The target site on the anthracycline acyl carrier protein DauA, from Actinomycetes, posed a mixed chemical problem: exposed leucines lay among charged side chains, most of them acidic. Covering nonpolar surface is generally favorable, but stripping water from the charges beside it has a cost.

Target sequence: MAELSLAELREIMRQSLGEDEVPDLADADTVTFEDLGLDSLAVLETVNHIERTYGVKLPEEELAEIRTPHSMLIFVNERLRAAV

Starting minibinder, 72 residues: SDAEDAAEERSAVEEGAAIVLYYRRLADAAGGEAGEPLDRVYRATLRTARRKVQPLKRVLRRRRRARRRLRQ

Predicted complex (target, then binder):
């Protein structure tokens, strides 16, 4: 399994958004999803895509703490390292 | 108004997210083989919620654009 990169996460988020909501994550991975313009459904869709693609499951407790792309990368990659 | 439209959008999104999280919690609590059917429900519910919200967002964007044109 590969680690999830910021570039890959940005593409997944782009796919989870409608055509008119494309965030730029280059220097914004520590800004909250809310401030990036993603609603709760977009974030859940992003999580769903990652879980299906990488075969991991994020507990709801971690979902509540994932407020930024940076923290999402941390939690996902911890799971990927543990699964190998 | 823009404020009323934003509240309507937020309410629709929050309602959908609450339903999705409810089924996700059920799937997690069941676990293992018993959780697989509920996990499929969670994912289907997410797709359904997204489909319901997208048309609303488009309508509200059109209203916002129209209001800007009337002010000019």
């Amino acid at each position: 399994m590969a680690e999830l990169s910021l570039a890959e996460l940005r593409e997944i988020m782009r796919q989870s958004l409608g055509e008119d909501e494309v965030p730029d994550l280059a220097d914004a991975d520590t800004v909250t999803f809310e401030d990036l313009g993603l609603d709760s459904l977009a974030v859940l869709e992003t999580v769903n895509h990652i879980e299906r693609t990488y075969g991991v499951k994020l507990p709801e407790e971690e979902l509540a703490e994932i407020r930024t792309p940076h923290s999402m990368l941390i939690f996902v990659n911890e799971r990927l390292r543990a699964a190998v | 108004s823009d404020a009323e439209d934003a509240a309507e959008e937020r309410s629709a999104v929050e309602e959908g997210a609450a339903i999705v999280l409810y089924y996700r919690r059920l799937a997690d609590a069941a676990g293992g083989e018993a959780g697989e059917p509920l996990d499929r429900v969670y994912r289907a519910t997410l797709r359904t919620a997204r489909r319901k919200v997208q048309p609303l967002k488009r309508v509200l964007r059109r209203r916002r654009r129209a209001r800007r044109r009337l002010r000019q």

All structures and binding outcomes described here were computed, not measured. Each mutant was made from, and compared with, the working design, meaning the best one so far. Residues belong to the binder unless labeled as the target's.

## Mutant 1: A49M

Our calculations indicated that A49M was neutral toward complex formation. Alanine already rested against target L41, and the longer methionine found no additional partner. A49 was kept.

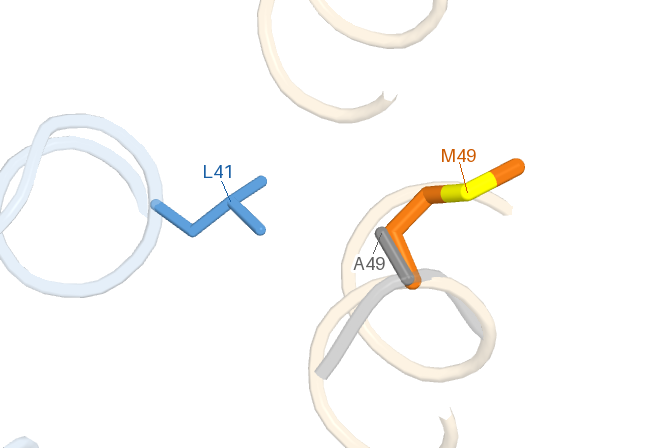
A49M beside target L41, with the old side chain gray, the new one orange and the target blue. These views use one predicted model apiece and draw its polar contacts as dashes; some don't hold up in repeat predictions, and the text doesn't count them.

## Mutant 2: K52E and A66L

The predicted outcome for K52E with A66L was a gain, and this became the working design. Neither position, both in helix 2, touched the target consistently before or after, so the contacts did not explain the improvement.

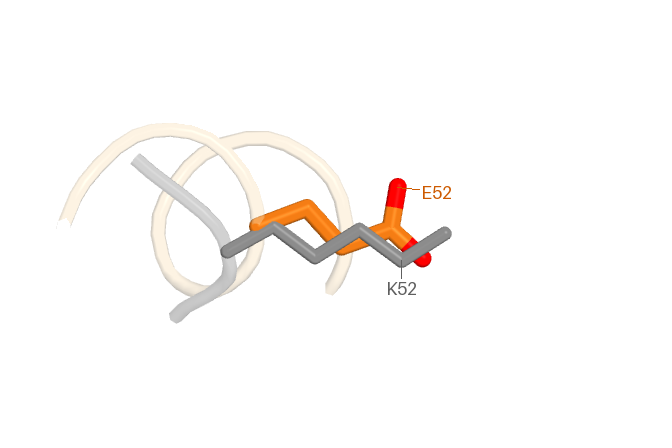
K52E, with no target residue near enough to draw.

## Mutant 3: E14Y and L21W

E14Y and L21W, placed in helix 1, shifted predicted binding very unfavorably. E14 had hydrogen-bonded to target S40 and L21 had lain against target L44, but the mutant could not be positioned reliably. Two aromatic rings may have crowded this face, though their effects were not separated.

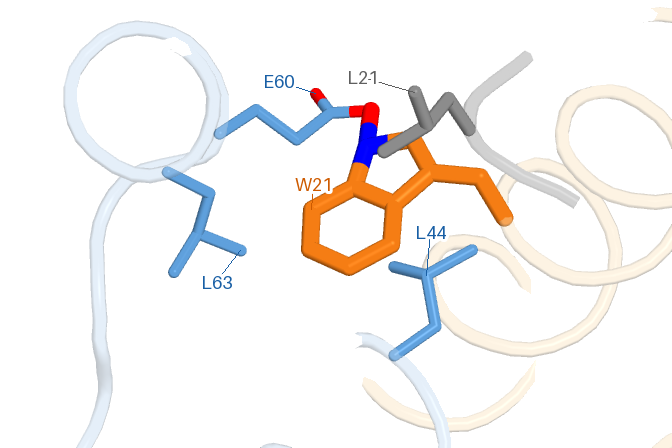
L21W with target L44, E60 and L63.

## Mutant 4: R24E

Our calculations indicated that R24E strongly disfavored complex formation. From helix 1, arginine had formed a salt bridge with target E51, hydrogen-bonded to the backbone of target L58, and touched target L63 and the like-charged target K57. Glutamate gave no dependable bound structure, plausibly because it was shorter, lacked hydrogen-bond donors and repelled target E51.

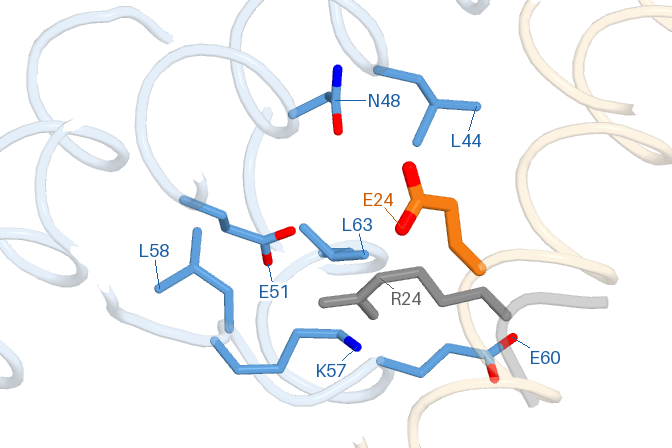
R24E laid onto the earlier pose, near target E51, K57, L58 and L63.

## Mutant 5: R50Y and K57H

For R50Y with K57H, both in helix 2, the computed result was a loss. Tyrosine kept contact with target L41 and A42 and added target L17, but gave up target E45 and a backbone hydrogen bond to target S16. Histidine only grazed target D39, where lysine had formed a salt bridge. New bridges from R58 and R61 to target E21 apparently did not compensate.

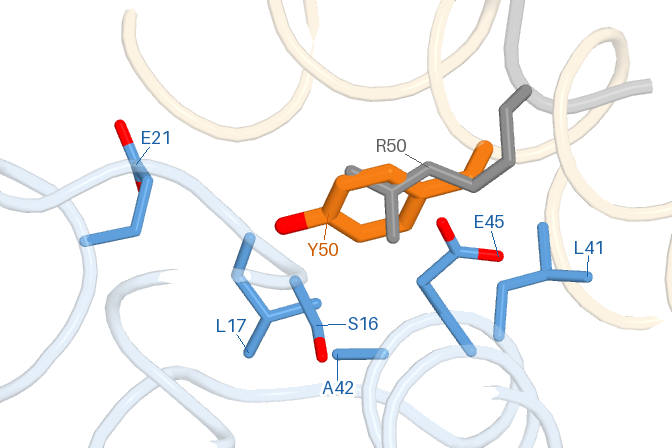
R50Y with target S16, L17, E21, L41, A42 and E45.

## Mutant 6: V20Q

Placing V20Q in the working design sharply weakened predicted binding. Valine in helix 1 had sat against target L44, and with glutamine no convincing complex emerged. A longer side chain ending in a polar amide probably suited that leucine poorly.

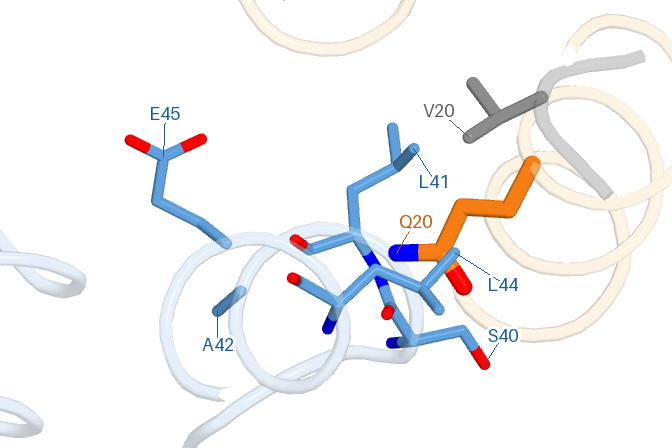
V20Q laid onto the earlier pose, near target L41, L44 and E45.

## Mutant 7: E14N and L21Y

Our calculations indicated that E14N with L21Y disfavored complex formation. Asparagine lost the hydrogen bond to target S40, while tyrosine retained target L44 and reached target E60. As in mutant 3, removing E14 and placing a ring at position 21 came together, so either could have been responsible.

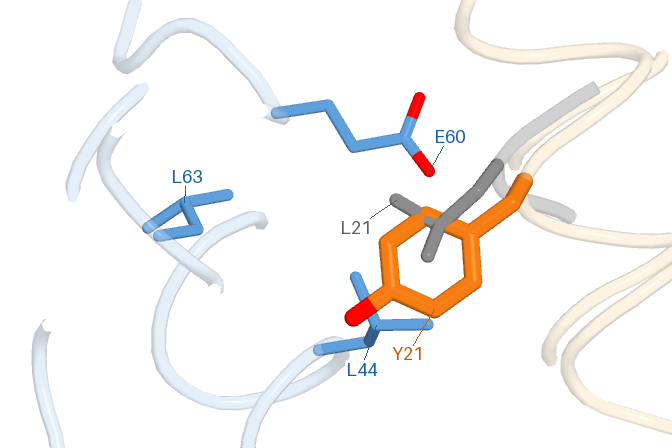
L21Y with target L44, E60 and L63.

## Mutant 8: G16I and L46A

The modelled outcome for G16I with L46A was a large loss. Isoleucine in helix 1 made firmer contact with target L41. In helix 2, however, L46 had spanned target L44, E45 and N48, and alanine scarcely reached the last of these. Uncovering that surface was a plausible cause, although G16I may have contributed.

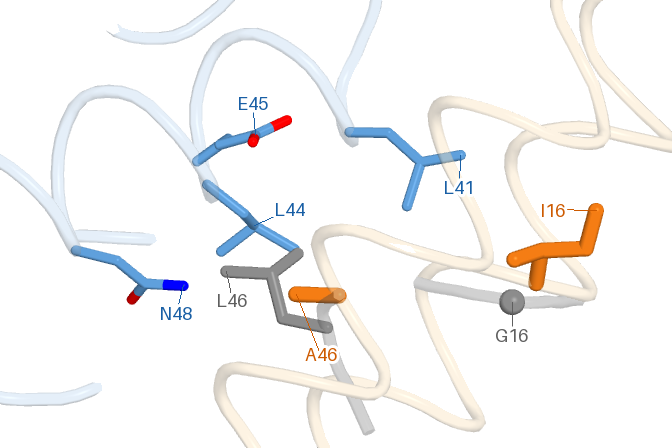
L46A and G16I with target L41, L44, E45 and N48.

## Mutant 9: R25H

R25H left predicted binding about where it was. At this helix 1 position, histidine stayed against target E60 and replaced the salt bridge with a hydrogen bond, suggesting that either polar interaction could serve. R25 was retained.

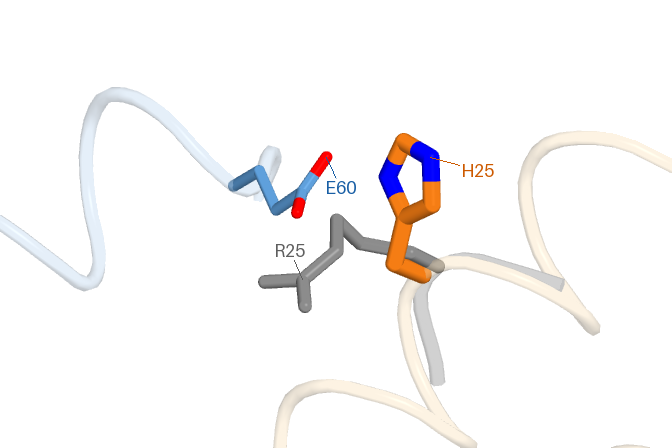
R25H with target E60.

## Mutant 10: R50Y

Our calculations indicated that R50Y alone favored complex formation, and it joined the working design. The backbone hydrogen bond moved from target S16 to target L17, and the ring settled against target L17, L41 and A42. Tyrosine seemed to suit this spot by pairing a broad nonpolar face with a polar tip. Mutant 5 differed only by K57H, which implicated that substitution in the earlier loss.

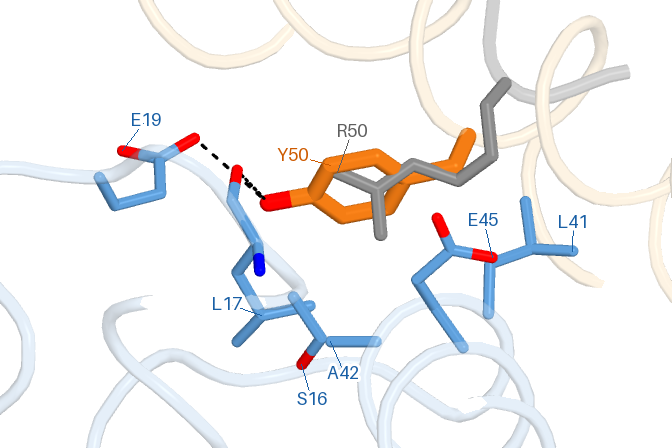
R50Y with target S16, L17, L41, A42 and E45.

## Mutant 11: A17S and L46I

The predicted result of A17S with L46I was a large loss. Serine in helix 1 gained a hydrogen bond to target S40, but isoleucine lost leucine's contact with target L44, and Y50 lost its backbone hydrogen bond. Altered branching at position 46 or a hydroxyl near the target's leucines may have outweighed the new bond.

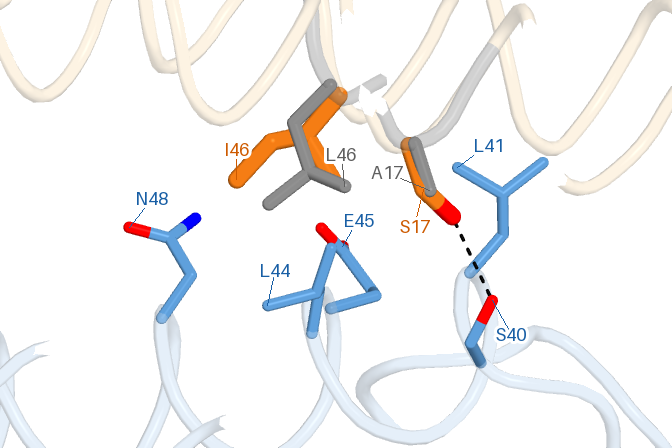
L46I and A17S with target S40, L41, L44, E45 and N48.

## Mutant 12: Y50V

Y50V shifted computed binding unfavorably. Valine touched target E45 instead of target L17, L41 and A42, and its side chain could not hydrogen-bond. Nonpolar character alone appeared insufficient here.

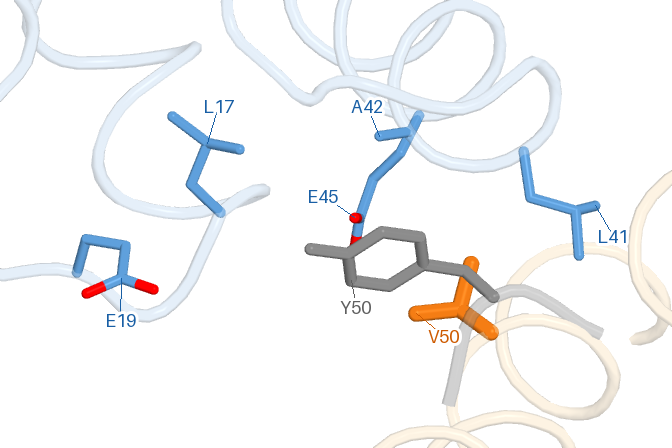
Y50V with target L17, L41, A42 and E45.

## Mutant 13: R43V and Y50M

Our calculations indicated that R43V with Y50M disfavored complex formation. Valine in helix 2 removed a positive charge beside target R52, while methionine exchanged tyrosine's partners for target E45 and N48, and the binder shifted on the target. The result echoed Y50V, but left the separate effect of R43V unknown.

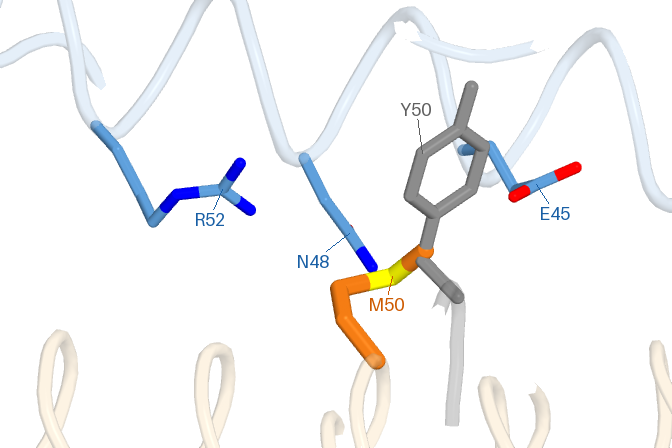
Y50M with target E45, N48 and R52, the old binder laid onto the new pose.

## Mutant 14: A17V

The computed outcome for A17V was a gain, and it was carried forward. Alanine had only brushed target S40, L41 and L44, whereas valine nestled against all three, although V13 lost contact with target L41. The two added methyl groups probably filled spare room beside the leucines.

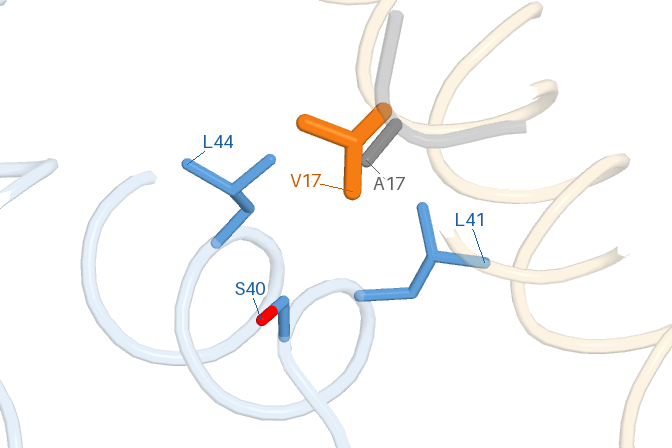
A17V with target S40, L41 and L44.

## Mutant 15: R47Y

R47Y, introduced into helix 2, weakened predicted binding. Both side chains made only glancing contact with target E45, so the contacts offered no explanation. Losing a positive charge near an acidic surface was one possibility.

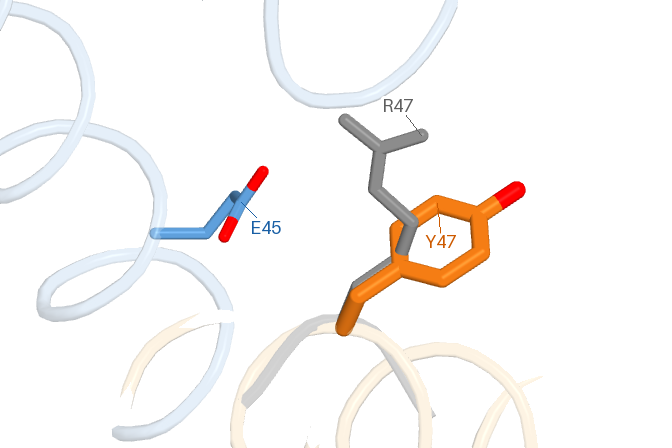
R47Y with target E45.

## Mutant 16: R24Y

Our calculations indicated that R24Y strongly disfavored complex formation. As with R24E, no reliable binding arrangement emerged. Since tyrosine is neutral, charge reversal could not explain both results. The likelier common cause was losing arginine's bonds to target E51 and the backbone of target L58.

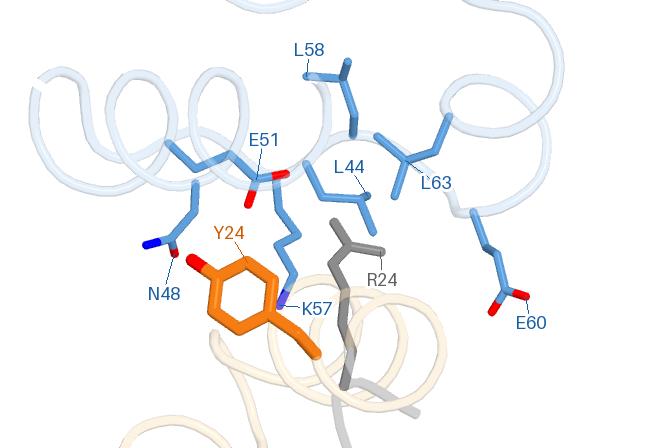
R24Y laid onto the earlier pose, near target E51, K57, L58 and L63.

## The resulting design

Mutant 14 was the best overall, carrying A17V, R50Y, K52E and A66L. It was predicted to bind far better than the starting design, and its interface was modelled with confidence.

Final sequence: SDAEDAAEERSAVEEGVAIVLYYRRLADAAGGEAGEPLDRVYRATLRTAYREVQPLKRVLRRRRRLRRRLRQ

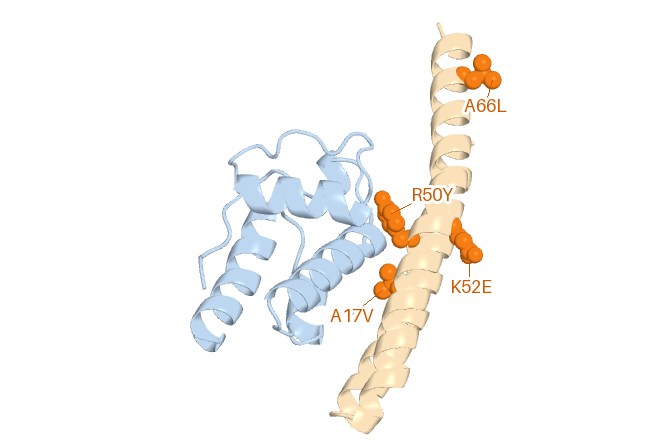
The final complex, with the target pale blue, the binder pale orange and the changed side chains as orange spheres.

For DauA, the predictions favored a closely fitted nonpolar center over target L41 and L44, supplied by V17, L21, L46, A49 and V53. Beside it, they preferred tyrosine at position 50, with a ring for packing and a hydroxyl for the backbone of target L17. Around the edge they favored complementary charges, especially R24 toward target E51 and K57 toward target D39. D28 paired with target K57, while position 25 accepted arginine or histidine opposite target E60.

The predictions argued against replacing R24, putting glutamine at position 20, shrinking Y50, or making K57H or R47Y. Aromatic rings at position 21 and a shortened or differently branched L46 also looked risky, though these were only tested alongside other substitutions.